Mutating a minibinder against a MaoC-like dehydratase domain

The target was the N-terminal of MaoC-like dehydratase domain-containing protein from Virgibacillus dokdonensis.

Target sequence: MRYRQQIKLTNAWIKRYAQSIGAPLQQKNNAFIAPSTMPTIFWQCFPNPPLHNCVVIHGSQQFIYSKPLVSGMVLDCELTLVKRKKLDTYTFFVFELTCKYNNCICVVSTITLKQVGVSTEVKSNK

Starting binder sequence: MSLEEEIREMYKELAAEVDKNLSEEERANIEIDLSVSQLSENEVEVTIVVRDRDDDDDDEDADEEVVITSGGRRIIIERSSSGKRRFRLVLNL

Co-folded model of the target and the binder:
């Protein structure tokens, strides 16, 4: 399963994110630098039902940076479902989001999600 | 406030502290790990780890600093000799 989306890093969006977390707004060469945790909200840009249909307790995330994200970038992003495993009480998902600028990787995000309280098949016998 | 909402607020407090502690040069080649752990029946820990992508994170030497947020939470910051940093917040349930 693979989804592609362009993500525009606007001045306004970076400012709103920095403000929402209480982080200082940093600037270089007339561009705002995205706070390092900003990829946490990139998932919202994808209309993929598995991400939007889950009532999810956040599990873990990893960001691997090769280039800082700055305002003015239009990122070419690809979301891939890497792993899905059903367990008795929850479903385990691993997604990978690769964000490129000018065909060079800027950040690769990996998110591990546990779907709790949204139906997976519950099996009482093993 | 639900546990999920409280964890989200703890992540925000940690994320802000992380960005105060990152230099411009560091932002170009780092790995960031965010996680939640249940330490005990009554304790949840939210952690952000920042390290250079090329570093070994097995260092034993760590300096510890405590930061009090405006909301009164205690952030524990550990810094290894390699430059790895661990930002931790504990919630007592």
């Amino acid at each position: 399963m693979r989804y592609r989306q362009q993500i525009k890093l606007t001045n306004a969006w970076i400012k709103r994110y920095a403000q929402s977390i209480g982080a200082p707004l940093q600037q270089k060469n007339n561009a705002f630098i995205a706070p390092s945790t900003m990829p946490t909200i990139f998932w919202q840009c994808f209309p993929n039902p598995p991400l939007h249909n889950c009532v999810v307790i956040h599990g873990s995330q990893q960001f691997i940076y090769s280039k800082p994200l700055v305002s003015g970038m239009v990122l070419d992003c690809e979301l891939t479902l890497v792993k899905r495993k059903k367990l008795d009480t929850y479903t385990f998902f691993v997604f990978e989001l690769t964000c490129k600028y000018n065909n060079c990787i800027c950040v690769v995000s990996t998110i591990t999600l546990k779907q709790v309280g949204v139906s997976t098949e519950v099996k009482s016998n093993k | 406030m639900s546990l999920e909402e409280e964890i989200r607020e703890m992540y925000k407090e940690l994320a802000a502290e992380v960005d105060k502690n990152l230099s411009e040069e560091e932002r170009a080649n780092i790995e960031i790990d965010l996680s939640v752990s249940q330490l005990s029946e009554n304790e949840v820990e939210v952690t952000i780890v920042v390290r250079d992508r090329d570093d070994d994170d097995d260092d034993e030497d760590a300096d510890e600093e405590v930061v009090i947020t405006s909301g009164g939470r205690r952030i524990i910051i550990e810094r290894s000799s390699s430059g790895k940093r661990r930002f931790r917040l504990v919630l007592n349930l």

All structures and binding effects below are computed predictions, not experimental measurements.

Scoring of Glu4Arg, Ala15Leu, Asn29Asp and Glu31Asp together placed predicted binding far below the parent sequence, here the starting design. In the parent, the binder's helical Ala15 rested against target Thr37 and its strand residue Glu31 hydrogen-bonded to target Gln62, while the other two positions made only marginal contact. The variant could not be placed reliably. Leucine may have crowded Thr37, but no mutation was isolated.

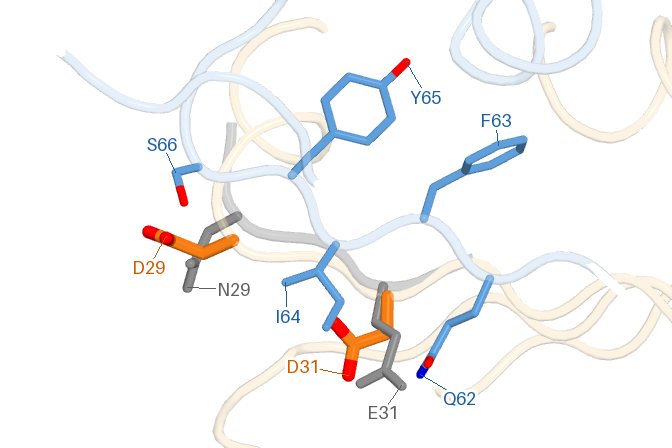
Glu31Asp and Asn29Asp by target Gln62 and Tyr65, with old side chains gray, new ones orange and target residues blue. Only one of the repeated predictions is pictured each time, with dashes for its possible hydrogen bonds; the text counts only contacts that most of the models share.

With Asp19Asn, affinity was predicted to increase. This residue of the binder's first helix kept its contact with target Pro35 and its hydrogen bond to the Ser36 backbone, but traded its other bond to Ser36 for one to Thr37. An amide can donate as well as accept hydrogen bonds, which may have allowed the switch. Binder Glu24 also reached target Ile33, and binder Arg27 bonded to target Ser36. The variant became the parent sequence.

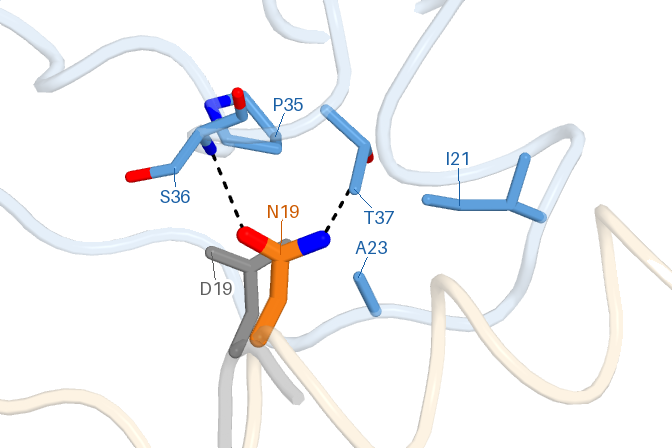
Asp19Asn by target Pro35, Ser36 and Thr37.

The computed binding call for Arg27His was a loss. In the binder's second helix, histidine preserved arginine's hydrogen bonds to target Gln26 and Ser36 and added contact with Ile33, while binder Asn19 gained target Ala23. These contacts did not explain the decline, and arginine was retained.

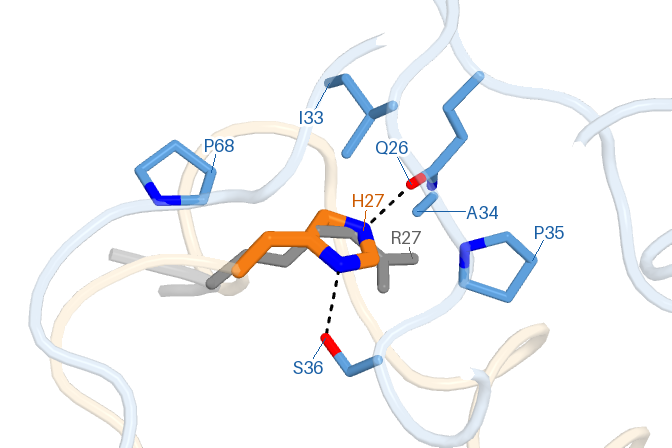
Arg27His by target Gln26, Ile33 and Ser36.

Note on Ile32His: predicted binding went down sharply. Ile32, in the binder's first strand, had paired its backbone with target Phe63 and nestled against Phe63 and Ser36. The variant gave no trustworthy complex. A flat, polar ring was probably a poor substitute for a branched hydrocarbon beside that phenylalanine.

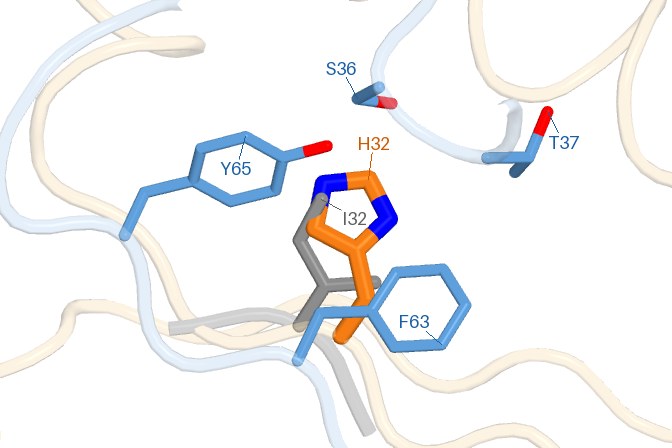
Ile32His by target Ser36 and Phe63.

The variant with Lys20Arg, Arg27Ala, Asn29Asp and Asp33Glu was expected to lose much of its affinity. Binder Arg20 still lay on target Pro24, and Asp29 gained a backbone bond to target Tyr65. However, Ala27 gave up the bonds to target Gln26 and Ser36 for contact with Pro68, and Glu33 lost the bond to target Gln62. Binder Ala28 and Arg53 also lost contacts. These losses may have added up, though their shares could not be separated.

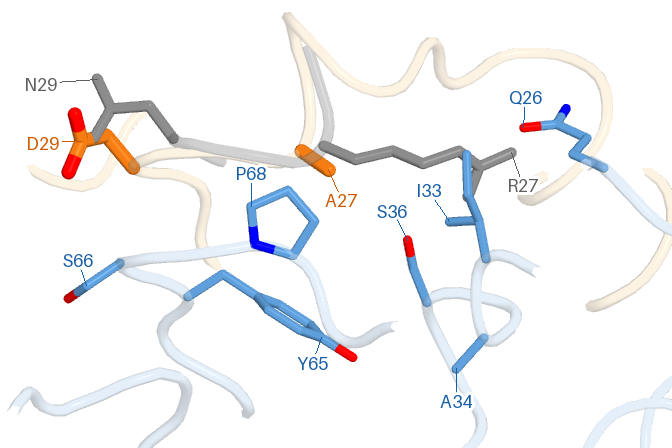
Arg27Ala and Asn29Asp by target Gln26, Ser36, Tyr65 and Pro68.

Scoring of Lys12Glu, Ala15Gly, Asn19Gln and Ala28Val put modelled binding well below the parent sequence. Binder Glu12 and Val28 still met target Ile21 and Pro68, respectively. Gln19 reached target Ala23 and Pro24 but lost the bond to Thr37, which Gly15 now only grazed. Glycine removes a packing methyl group and tends to destabilize helices, making it one plausible cause among the four mutations.

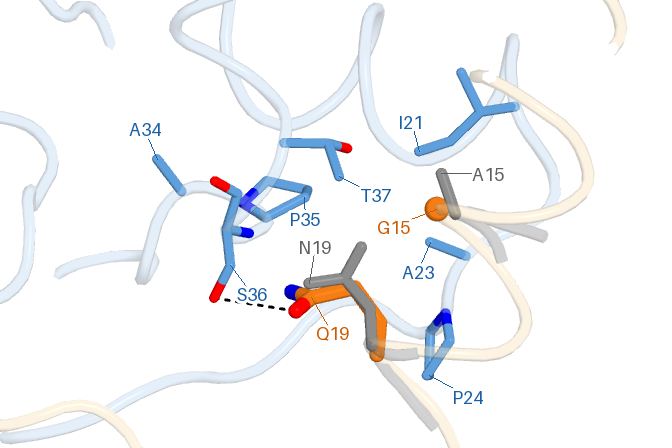
Asn19Gln and Ala15Gly by target Ala23, Pro24, Ser36 and Thr37.

In the case of Ala28Gly, affinity was predicted to rise. Alanine in the binder's second helix had leaned on target Pro68, whereas glycine formed a backbone-to-backbone hydrogen bond with target Lys67. Binder Glu31 also gained contact with target Ile64. Just ahead of the binder's strand, glycine's small size and flexibility probably let the two backbones approach. This variant became the parent sequence.

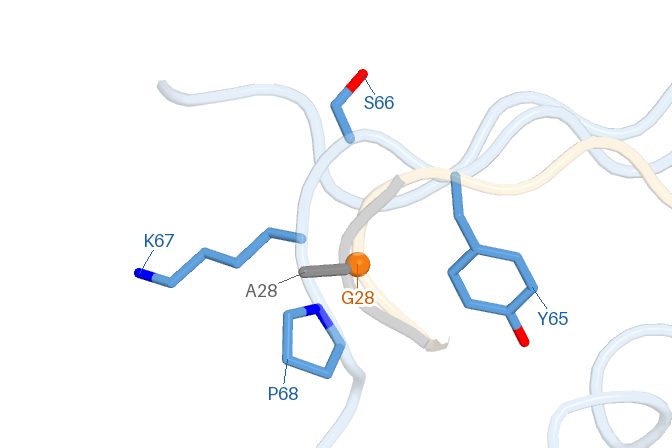
Ala28Gly by target Lys67 and Pro68.

The predicted binding call for Asn19Glu, Arg27His, Glu31Val and Asp33Phe together was a gain. The longer Glu19 spread across target Ala23, Pro24, Pro35 and Ser36, keeping the Ser36 backbone bond and replacing the Thr37 bond with another to Ser36. His27 exchanged arginine's hydrogen bonds for close contact with target Ile33 and Ser36. On the binder's strand, Val31 still covered target Gln62 and Ile64, while Phe33 gave up a bond to Gln62 and lay across Ser60 and Gln62. Valine and phenylalanine both suit strands and bury nonpolar surface, which may have helped. No single mutation could be credited, and Arg27His alone had been unfavorable in an earlier parent. All four were carried into the new parent sequence.

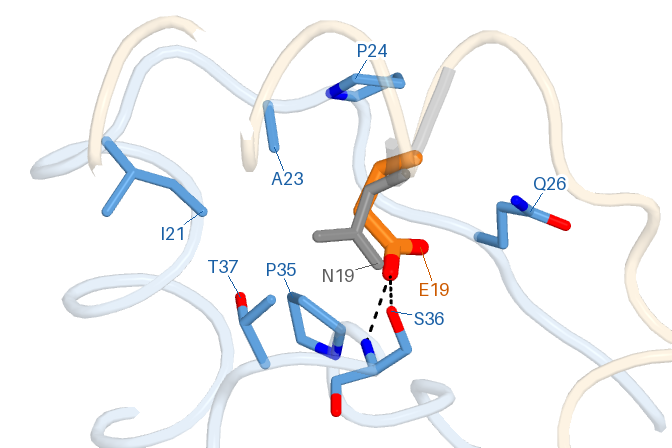
Asn19Glu by target Ala23, Pro24, Pro35 and Ser36.

Note on Lys20Gln: computed binding stayed about the same. Both side chains, on the binder's first helix, rested against target Pro24, suggesting that this contact relied on their methylene groups more than on charge. Lysine was kept.

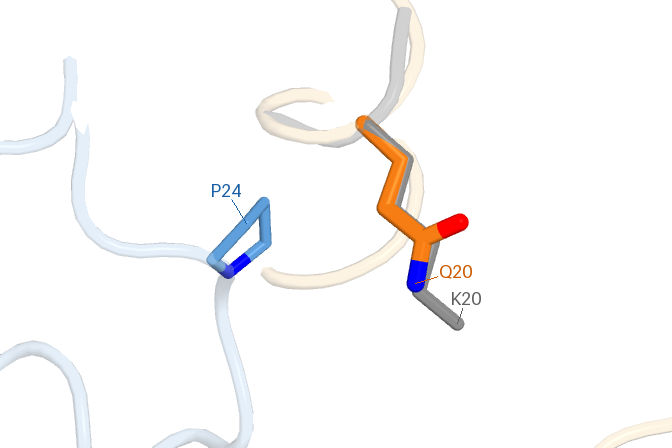
Lys20Gln by target Pro24.

The variant with Glu4Tyr, Ile7Phe, His27Asp and Ser35Ala was predicted to lose affinity. Early in the binder's first helix, Tyr4 moved from target Val56 to Gln44, and Phe7 from target Ile57 to His58 and Leu113. Asp27 left target Ile33 and Ser36 for Pro68, while position 35 remained peripheral. Binder Arg8 gained target Ser20 and Ile21, but binder Leu22 and Glu24 lost their backbone bonds to target Gln26. The new contacts apparently did not make up for the old ones.

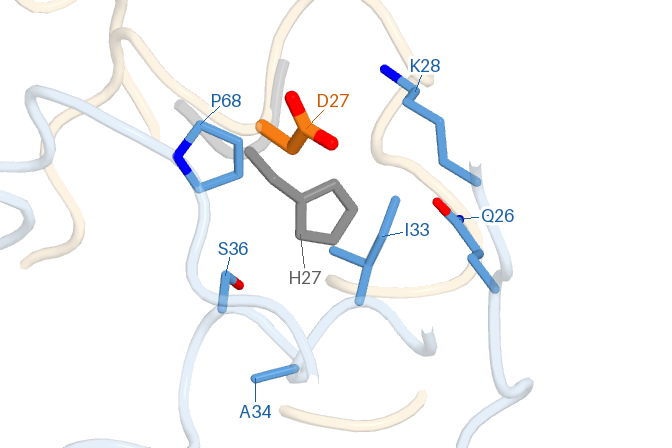
His27Asp by target Gln26, Ile33, Ser36 and Pro68.

Scoring of Ile30Glu placed predicted binding far beneath the parent sequence. Ile30, at the start of the binder's strand, had both paired with the backbone of target Tyr65 and pressed against that residue. With glutamate the binder adopted a different pose, and position 30 merely brushed target Pro68. A charged group probably could not replace the nonpolar contact supporting this end of the strand.

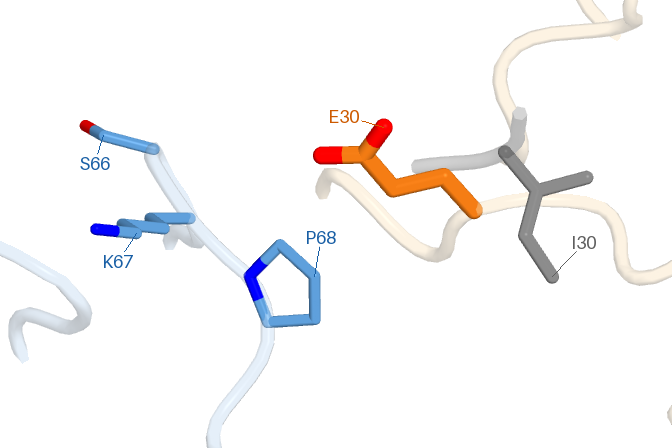
Ile30Glu by target Ser66, Lys67 and Pro68, with the old binder laid onto the new pose.

With Val18Ile, Glu19Arg, Asn29Val and Phe33His, affinity was expected to fall steeply. Binder Val18 and Asn29 had been peripheral, whereas Glu19 had bonded to target Ser36 and Phe33 had covered target Ser60 and Gln62. No dependable pose emerged. Arginine was a reasonable suspect, since it is bulky and cannot accept hydrogen bonds as glutamate does, but it was not tested alone.

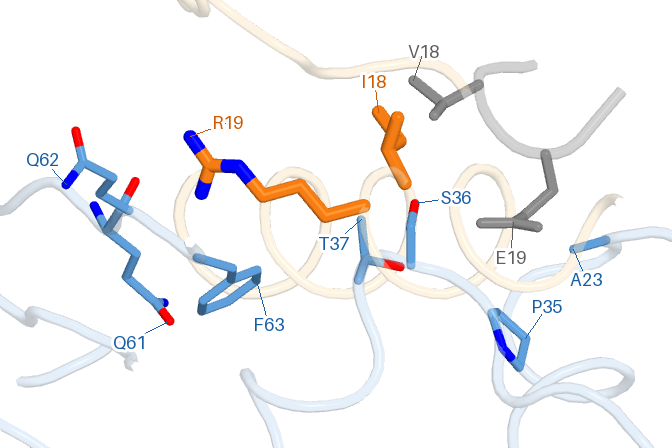
Glu19Arg and Val18Ile by target Pro35, Ser36 and Thr37, with the variant laid onto the earlier design's pose.

The modelled binding call for Glu4Gln was essentially no change. Near the binder's N terminus, glutamate had touched target Val56, while glutamine only skimmed Cys54. Binder Glu24 regained target Ile33. Neither the charge nor the Val56 contact seemed important, and the parent sequence stood.

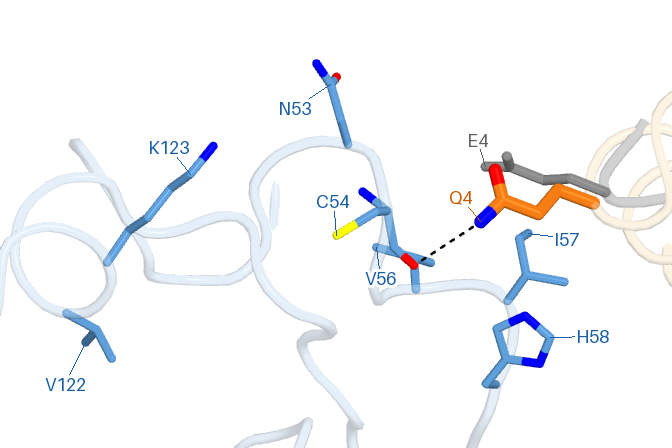
Glu4Gln by target Cys54 and Val56.

Note on Tyr11Leu, Val31Glu, Phe33Asp and Leu34Ile: predicted binding went down. Binder position 11 lost its faint contact with target Gly59. Along the strand, Glu31 kept target Ile64 but lost Gln62, and Asp33 recovered a hydrogen bond to Gln62 but lost Ser60. Ile34 retained its backbone pairing with target Gln61 and its contact with Phe63, but no longer packed against Gln61. Restoring the two acids fitted a preference for nonpolar strand residues, although the other mutations may have contributed.

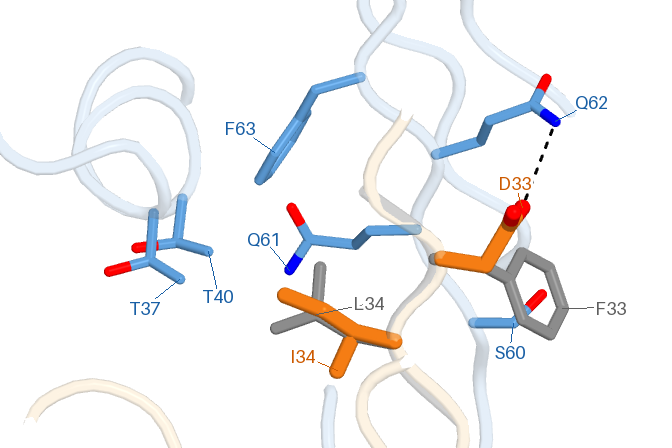
Leu34Ile and Phe33Asp by target Ser60, Gln61, Gln62 and Phe63.

The variant with Glu5Gln, Lys20Phe, Asn29Met and Ile30Tyr was predicted to lose affinity heavily. In the parent, binder Glu5 and Asn29 had made little or no contact, while Lys20 met target Pro24 and Ile30 met target Tyr65. The complex could not be modelled with confidence. Tyrosine may have been too large for position 30, already sensitive to substitution, but the cause remained unresolved.

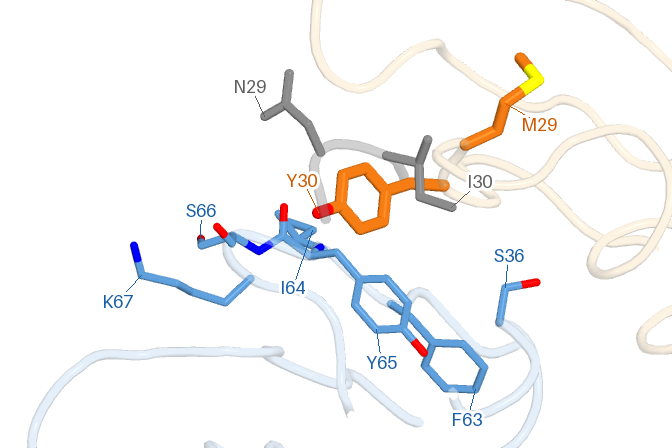
Ile30Tyr and Asn29Met by target Ile64, Tyr65 and Ser66, with the variant laid onto the earlier design's pose.

Scoring of Tyr11Phe, Ala15Gly, Glu19Phe and Ile32Val left computed binding far below the parent sequence. Binder Phe11 and Phe19 both reached target Ile21, but Phe19 could not make glutamate's hydrogen bonds to target Ser36. Gly15 lost target Thr37, and Val32 kept target Phe63 but lost Ser36. Binder Ala16, Lys20 and Glu24 also lost contacts along the neighboring target loop. Added aromatic contact apparently did not offset the weaker hold around Ser36 and Thr37.

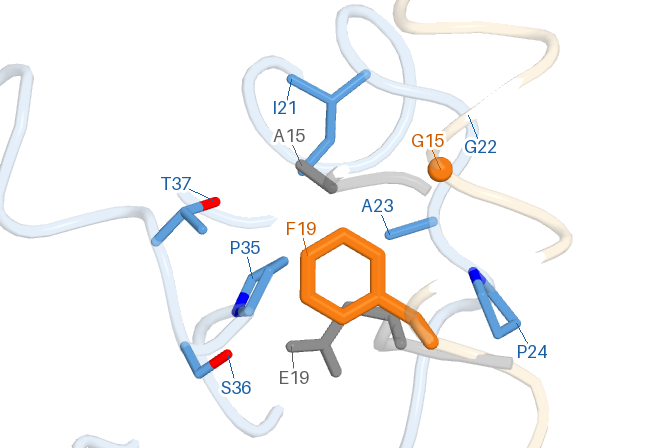
Glu19Phe and Ala15Gly by target Ile21, Ala23, Ser36 and Thr37.

In the case of Ala16Leu, Ile32Lys, Phe33Lys and Leu34Asp, affinity was predicted to drop greatly. Binder Leu16 kept alanine's contacts with target Gly22 and Ala23. The strand's backbone pairing survived, and Lys32 and Asp34 even added hydrogen bonds to target Ser36 and the Gln61 backbone, respectively. However, Lys33 lost target Ser60, Asp34 lost target Phe63, and binder Glu19 and Lys20 left target Pro24. Burying charges beside Phe63 probably cost more than the new bonds returned.

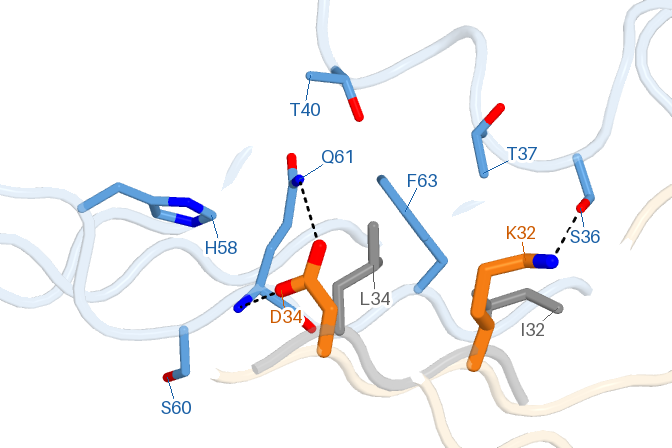
Ile32Lys and Leu34Asp by target Ser36, Thr37, Gln61 and Phe63.

The predicted binding call for Ile30Val was little or no change. Valine preserved both the backbone bond and the side-chain contact with target Tyr65. A slightly smaller branched hydrocarbon seemed sufficient at this strand position, and isoleucine was retained.

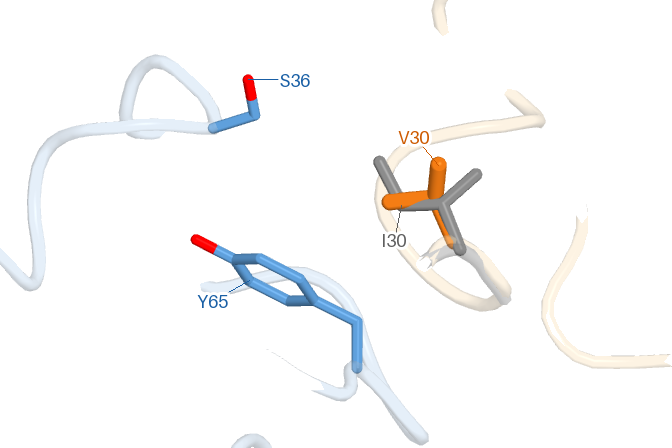
Ile30Val by target Ser36 and Tyr65.

The best design overall carried Asp19Glu, Arg27His, Ala28Gly, Glu31Val and Asp33Phe. Its predicted binding was far better than that of the starting design, and its interface was modelled with confidence.

Final binder sequence: MSLEEEIREMYKELAAEVEKNLSEEEHGNIVIFLSVSQLSENEVEVTIVVRDRDDDDDDEDADEEVVITSGGRRIIIERSSSGKRRFRLVLNL

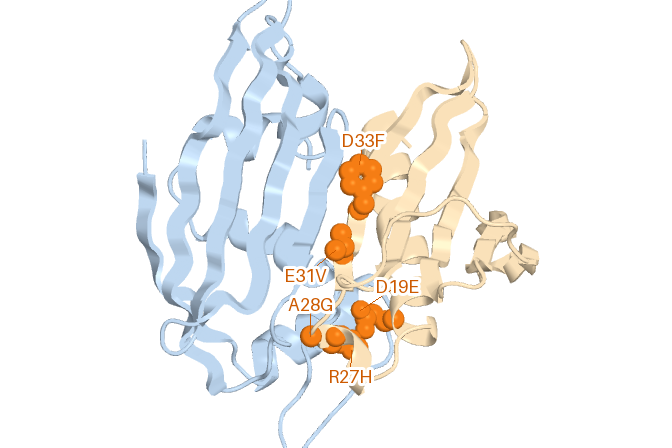
The whole final complex, with the target pale blue, the binder pale orange and side chains that differ from the start as orange spheres.

The predictions favored a binder strand paired along the target's strand, with binder positions 30, 32 and 34 bonded to the backbones of target Tyr65, Phe63 and Gln61. They favored aliphatic side chains there: isoleucine or valine at 30, isoleucine at 32 and leucine at 34. Glycine at binder position 28 extended the backbone bonding to target Lys67. Valine at 31 and phenylalanine at 33 covered target Ser60, Gln62 and Ile64, though their support came only from combined mutations.

On the binder's first helix, the predictions favored a hydrogen-bond acceptor at position 19 facing target Ser36. Asparagine improved on aspartate, and glutamate featured in the best design, although glutamine appeared in a poorly ranked combination. Alanine at 15 was retained against target Thr37, while positions 4 and 20 tolerated glutamine. Histidine at 27 lay against target Ile33 and Ser36 but had no demonstrated benefit of its own.

The clearest things to avoid, by these predictions, were glutamate at binder position 30 and histidine at 32. Combined mutations also cautioned against charges at 32 and 34, glycine or leucine at 15, and arginine or phenylalanine at 19. Extra contacts alone did not reliably improve predicted binding.